Engineer: The target is a MurR/RpiR family transcriptional regulator from Mesorhizobium, possibly just one domain of it.

Its sequence is: MKSLGLKDKPKSLHEIKTAIAKREVRLSPALEKVARQALERPEIVAFESAAEIANRCSVSTTALTRLARCFGFSTFREMKKVFQDNLRSGSARFATQAPKIVRSVQPG

The starting design is an 88-residue minibinder: SEEEVEKAVRRIKKALRRIARVKRRIREAGISPKLVKEIEAILYKASRIVEKIVRDKNMDNEEKKEALEVLLDALLNILEKLEAILEQ

Modelled complex:
């Protein structure tokens, strides 16, 4: 048995964060660094090719595939869809200077 | 397909034009100069993202379409919320 605790692939970025924090996945230090970079800037994962993402993180595209498989995805493209879905619901995150104007119709 | 990518780009450009019109109304209403600047950042960044996706030689048309549709969904959500602000 080489499975280390993650039973279903994550459906959200929160689940990915939680799996890392609770050590439900085994990531090398390099892969954990890539995962943290992806989680800090999910728009890069949502909008850029695997080649571009790998270049930004100073890793190979093979490393991105390995990262995805650590979480139970078959491919990096499958993992990418979780980031894309997050961005749909998070609306203005792709504009780093835009606050959360779209989540509130608040006084002020 | 290449046609589907072009359609997605046209829809995004239409959404950006609508957001630009809402920006002008917000500015003319004097509601918030800070909000106007935030909308300008959205318009700029969205335009840069479209160009990057369209020209990415490492994305096939299905990947381009998927990414463009994510951006479109986000922009339409933003537009809806901005229009609500003007009506209040």
């Amino acid at each position: 048995m080489k499975s280390l605790g993650l039973k279903d692939k994550p459906k959200s970025l929160h689940e990915i964060k939680t799996a890392i924090a609770k050590r439900e996945v085994r990531l090398s230090p390099a892969l954990e660094k890539v995962a943290r970079q992806a989680l800090e800037r999910p728009e890069i994962v949502a909008f850029e090719s695997a080649a571009e993402i790998a270049n930004r993180c100073s890793v190979s595209t093979t490393a991105l595939t390995r990262l995805a498989r650590c979480f139970g995805f078959s491919t990096f493209r499958e993992m990418k869809k979780v980031f894309q879905d997050n961005l749909r619901s998070g609306s203005a995150r792709f504009a780093t200077q835009a606050p959360k104007i779209v989540r509130s119709v608040q006084p002020g | 397909s290449e046609e589907e990518v072009e359609k997605a780009v046209r829809r995004i450009k239409k959404a950006l034009r609508r957001i630009a019109r809402v920006k002008r109304r917000i500015r003319e209403a004097g509601i918030s100069p800070k909000l106007v600047k935030e909308i300008e950042a959205i318009l700029y960044k969205a335009s840069r993202i479209v160009e990057k996706i369209v020209r990415d030689k490492n994305m096939d048309n299905e990947e381009k379409k998927e990414a463009l549709e994510v951006l479109l969904d986000a922009l339409l959500n933003i537009l809806e919320k901005l229009e609500a602000i003007l009506e209040q």

Where does it sit?

Analyst: Against a mostly helical surface, including the target's F47 and F94 and the charged E48, R77 and R88. The binder approaches with helices 2 and 3 and the loop between them. All structures and outcomes here are computed rather than measured, with each change judged by how a prediction model rates the interface. Every variant is compared with the parent, the best design so far.

Engineer: What about K45->Y with D73->N? In helix 2, K45 touches target F94 and A95 and hydrogen-bonds to T96. In helix 3, D73 forms a salt bridge with target R88.

Analyst: The pair is predicted to destabilize the complex greatly. Y45 meets target F94, I101 and V105, N73 only grazes R88, and the binder moves, taking its I42, I49 and L71 off F94. Losing both polar links may contribute, but the replacements cannot be separated.

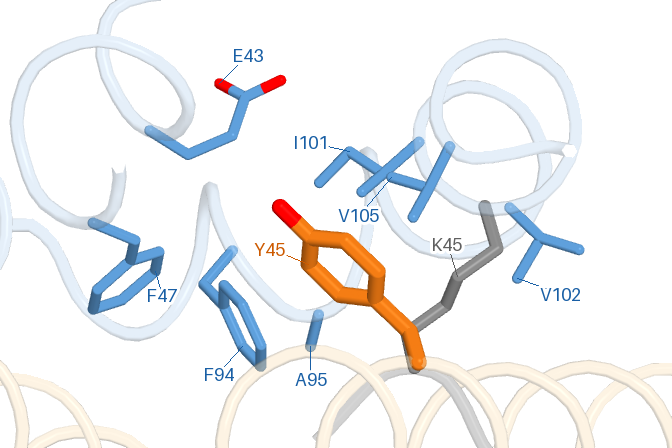
K45->Y near target F94, I101 and V105, with the old side chain gray, the new one orange and target residues blue. Throughout, dashed lines are the polar contacts of just the one model drawn; the description keeps to bonds found in a majority of the models.

Engineer: And N77->F in helix 3 with Q88->E at the binder's tip? Neither original has a steady partner.

Analyst: That variant comes out behind in the prediction. F77 reaches target G90, E88 remains unpaired, and binder D73 stops packing against target R88. The bulky ring may disturb the helix's seating, though the added charge could also matter.

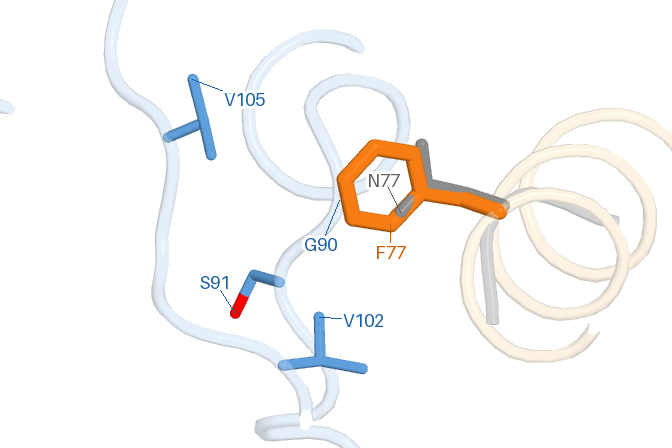
N77->F with target G90 and S91.

Engineer: Take D56->A with V70->L. D56, in the loop, hydrogen-bonds to target S49, while V70, in helix 3, rests against target F47, Q84 and R88.

Analyst: Binding is predicted to weaken sharply, and no reliable placement emerges. The lost hydrogen bond or a poor fit for the longer leucine could be responsible.

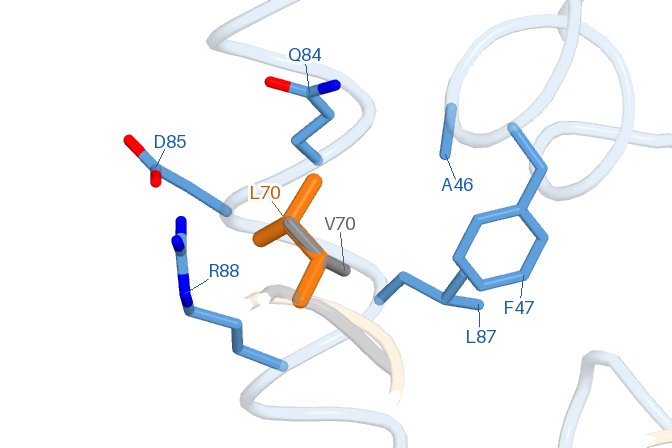
V70->L laid onto the parent's pose, near target F47, Q84 and R88.

Engineer: What does A74->V do? This helix 3 alanine just brushes target L87, S91 and F94.

Analyst: It is predicted to stabilize the complex and becomes the parent. Valine packs against L87 and F94, probably filling hydrophobic space that alanine leaves empty. Binder K45 gains a hydrogen bond to the F94 backbone, although binder D73 and I78 lose some packing.

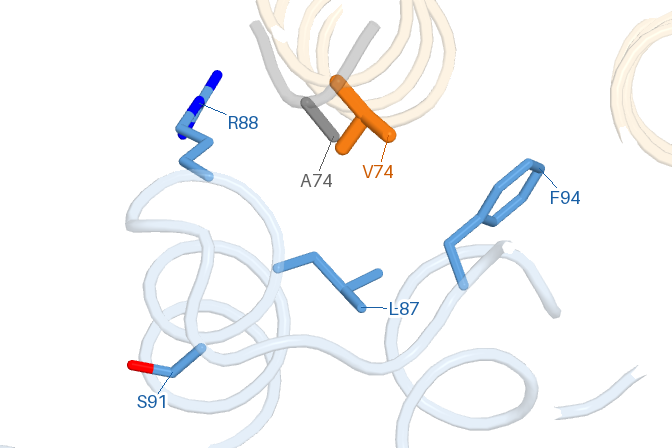
A74->V among target L87, R88, S91 and F94.

Engineer: How about I85->V, late in helix 3, where isoleucine has no consistent contact?

Analyst: It is predicted to be neutral, so the parent stays. Valine touches target V105, apparently to little effect.

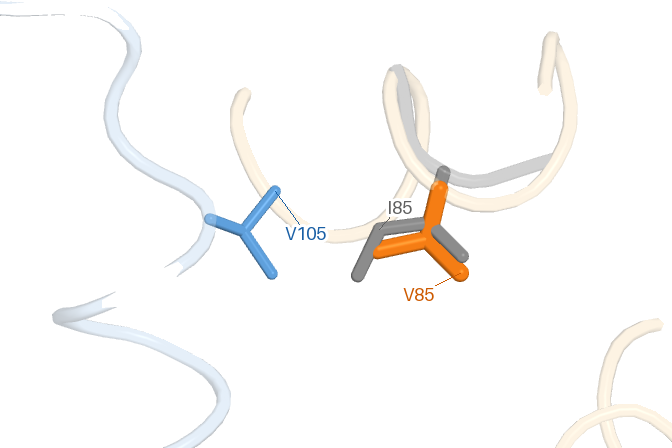
I85->V beside target V105, with the old binder laid onto the new pose.

Engineer: Consider M59->L with K81->G. The loop's M59 lies against target E48 and S49, and K81 in helix 3 has no stable partner.

Analyst: This comes out ahead in the prediction, and both replacements join the parent. L59 keeps S49, while G81 lightly meets target F94, A95 and A98. The binder resettles: its K45 and I49 leave F94, its D56 hydrogen-bonds to the S49 backbone, and its V74 and N77 engage target S91. Removing the lysine may let helix 3 lie closer, but neither replacement is isolated.

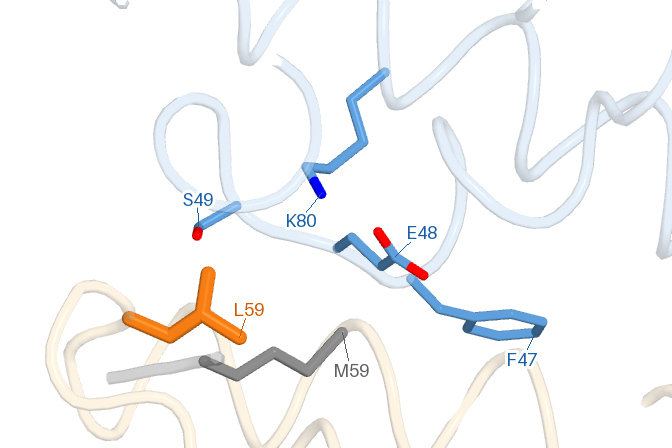
M59->L near target F47, E48 and S49.

Engineer: What of K52->R with N58->G? K52 in helix 2 forms salt bridges with target E48 and E52, close to the positive R56. The loop's N58 touches target A51.

Analyst: The prediction hardly changes, and the parent stands. R52 loses both bridges yet stays near R56, and G58 only skims target S49. Those bridges may be dispensable, unless the replacements offset each other.

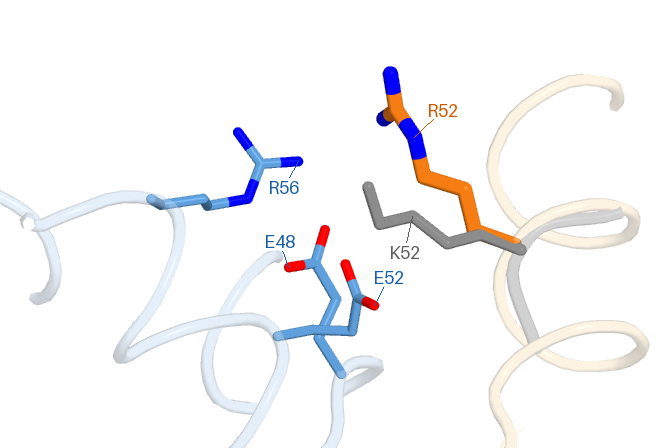
K52->R with target E48, E52 and R56.

Engineer: And I85->P? In this parent, I85 nestles against target A98, P99 and V102.

Analyst: Proline is predicted to be deleterious. It keeps P99 and V102, but binder N77 and E80 lose target A95, and binder A84 loses P99. Lacking a backbone NH, proline probably distorts the end of the helix, which valine need not do.

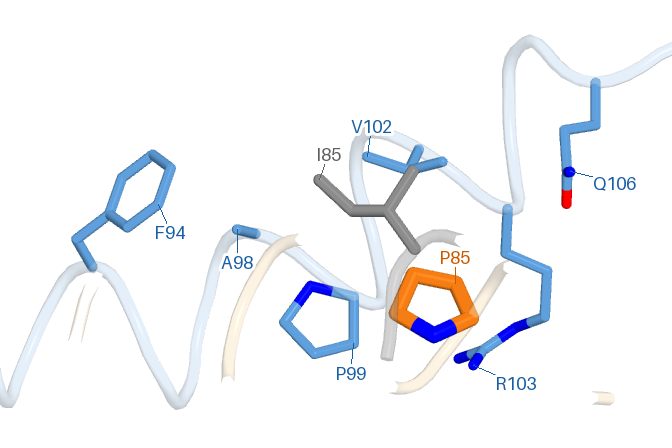
I85->P near target A98, P99 and V102.

Engineer: What happens with E63->K? This helix 3 glutamate leans on target R77.

Analyst: The variant falls far behind in the prediction. K63 finds no lasting partner, and binder K52 loses its bridge to target E48. Repulsion between the new lysine and R77 is the likely cause.

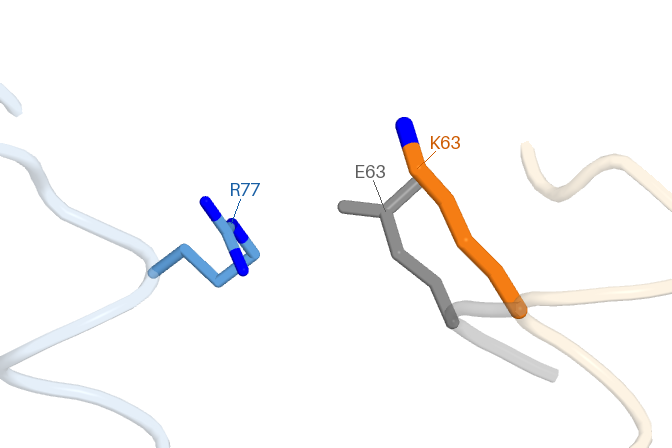
E63->K beside target R77.

Engineer: How does G81->M fare, given glycine's faint contact with target F94, A95 and A98?

Analyst: It is predicted to weaken binding. Methionine merely grazes A95 and the binder shifts, with its N77, L82 and A84 losing target A95, F94 and P99 respectively. A long side chain here seems to hold the helix away, as lysine may have done.

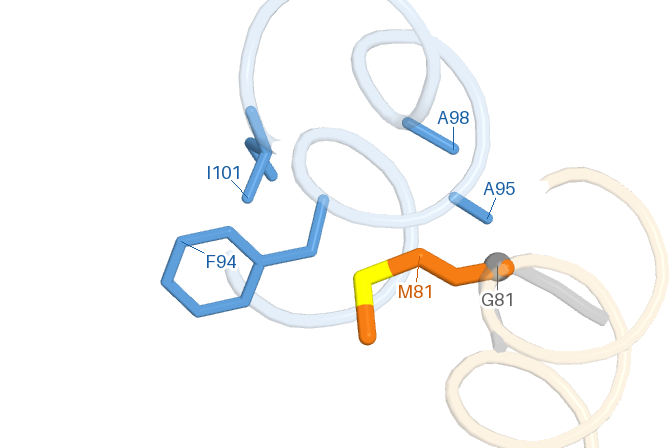
G81->M near target F94, A95 and A98.

Engineer: Take V74->E, where valine now sits against target L87 and S91.

Analyst: The predicted destabilization is large. Glutamate contacts target F94 instead, the binder is displaced, and its N77 and E80 lose target A95. A charge is probably costly in the greasy spot that favors valine over alanine.

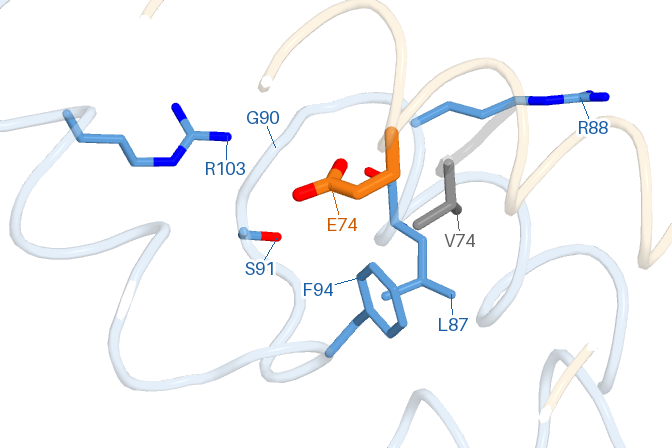
V74->E among target L87, S91 and F94.

Engineer: What about I53->L in helix 2 with L71->F in helix 3? Both originals press on target F47.

Analyst: Together they come out behind in the prediction. F71 keeps the contact, L53 nearly loses it, and binder D56 gives up its hydrogen bond to the target's S49 backbone. The fit around F47 may be sensitive to shape, though either replacement could be responsible.

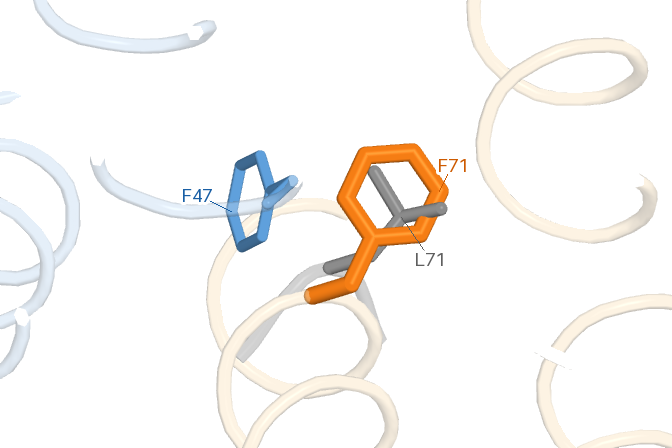
L71->F beside target F47.

Engineer: And I31->T, in a loop whose backbone hydrogen-bonds there to target Q106?

Analyst: No real change in binding is predicted. T31 has no regular contact, suggesting that this bond contributes little.

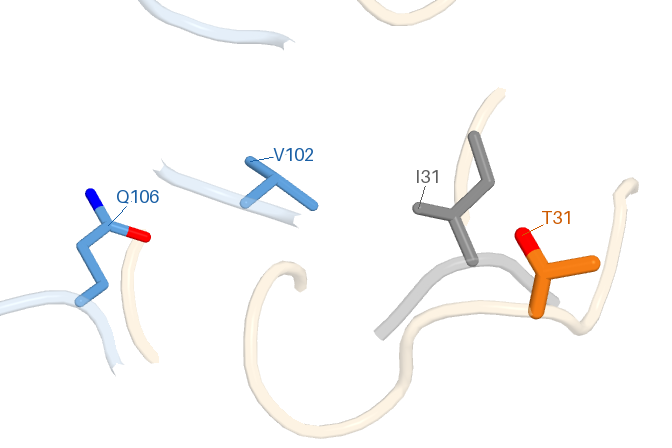
I31->T near target V102 and Q106.

Engineer: How about N58->D, with the asparagine resting on target A51?

Analyst: It comes out level in the prediction. The similarly shaped aspartate keeps A51, and the position seems permissive, as the glycine variant also suggests.

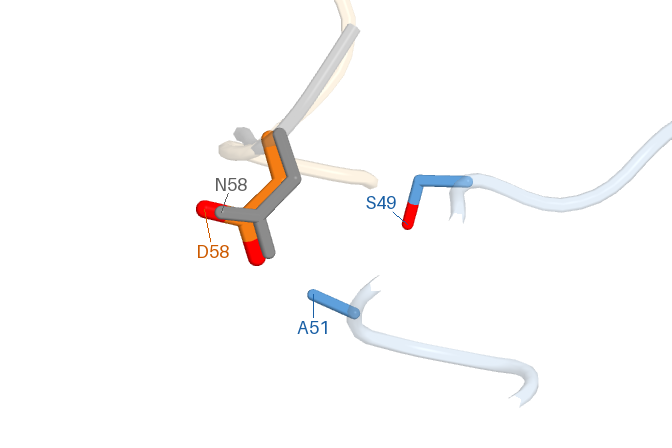
N58->D with target S49 and A51.

Engineer: What does Q88->A do? The binder's terminal glutamine now touches target P99 and hydrogen-bonds to R103.

Analyst: Its predicted effect is negligible. Alanine loses the bond and only brushes P99, so these contacts, at a probably flexible end, appear expendable.

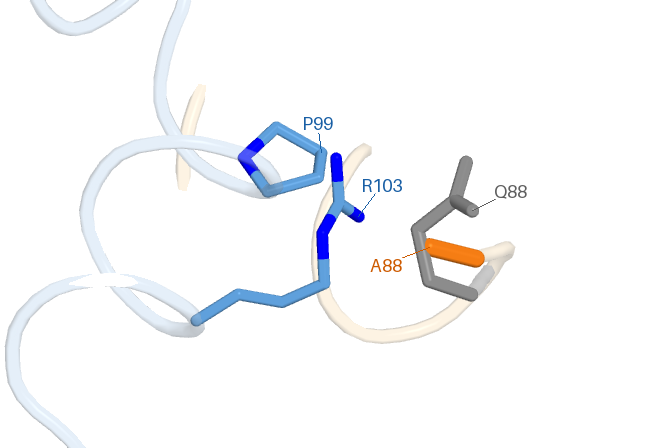
Q88->A near target P99 and R103.

Engineer: And E69->G in helix 3, where glutamate makes only glancing contact with target R88?

Analyst: That is predicted to be neutral, leaving the parent in place. Glycine is just as marginal there, and binder K45 gains a salt bridge to target E43. The glutamate presumably adds little.

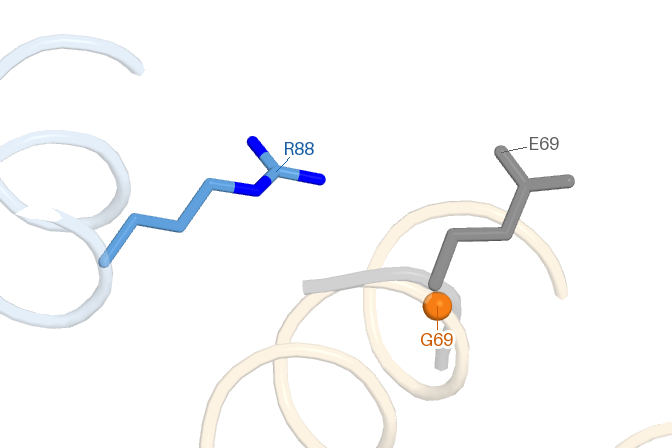
E69->G beside target R88.

Engineer: Consider V70->E with N77->L. V70 meets target F47, Q84 and R88, while N77 hydrogen-bonds to target S91 and lies along A92 and A95.

Analyst: The pair is predicted to be severely deleterious, with no dependable docking arrangement. A charge against F47 and the loss of the S91 bond are both plausible causes.

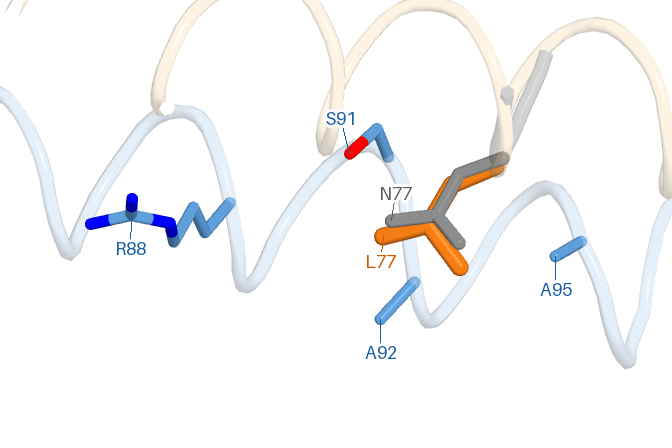
N77->L laid onto the parent's pose, near target S91, A92 and A95.

Engineer: What about V70->N with L82->V? V70 has those same partners, and L82 in helix 3 touches target F94.

Analyst: Binding is predicted to weaken greatly, and the model cannot place the binder with any certainty. Asparagine may suit F47 poorly, or the shorter valine may fall short of F94. Every variant changing V70 fares very badly, but each carries a second replacement.

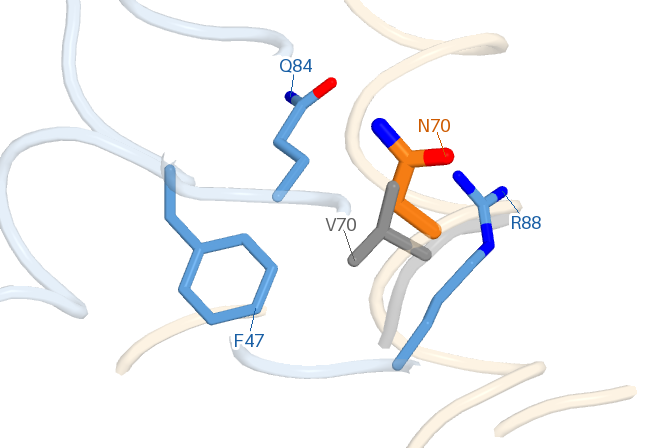
V70->N laid onto the parent's pose, near target F47, Q84 and R88.

Engineer: Which design is best overall?

Analyst: The one carrying A74->V, M59->L and K81->G, which comes out far ahead of the start, with a confidently predicted interface.

Its sequence is: SEEEVEKAVRRIKKALRRIARVKRRIREAGISPKLVKEIEAILYKASRIVEKIVRDKNLDNEEKKEALEVLLDVLLNILEGLEAILEQ

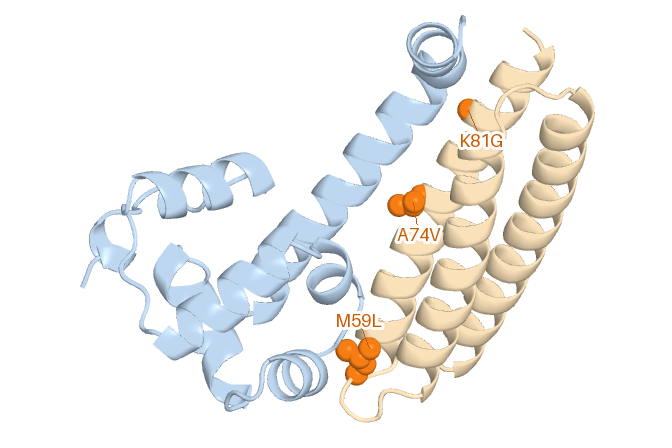
The final complex, with the target pale blue, the binder pale orange and side chains that differ from the start as orange spheres.

Engineer: So what does this target want from a binder?

Analyst: The predictions favor hydrophobic cover for its two phenylalanines: binder I49, I53, V70 and L71 around target F47, and binder I78 and L82 on target F94. Single replacements give the clearest guidance for helix 3: valine at 74 against target L87 and S91, glycine rather than methionine at 81, and glutamate rather than lysine at 63, facing target R77.

The favored design also has binder E66 and D73 pairing with target R77 and R88, and binder D56 and N77 hydrogen-bonding to target S49 and S91, though none is tested alone. Binder positions 31, 58, 69 and 88 look more forgiving. The predictions argue against a positive charge at 63, a negative one at 74, a long side chain at 81 and proline at 85, and, less certainly, against altering V70 or reshaping the other side chains around target F47.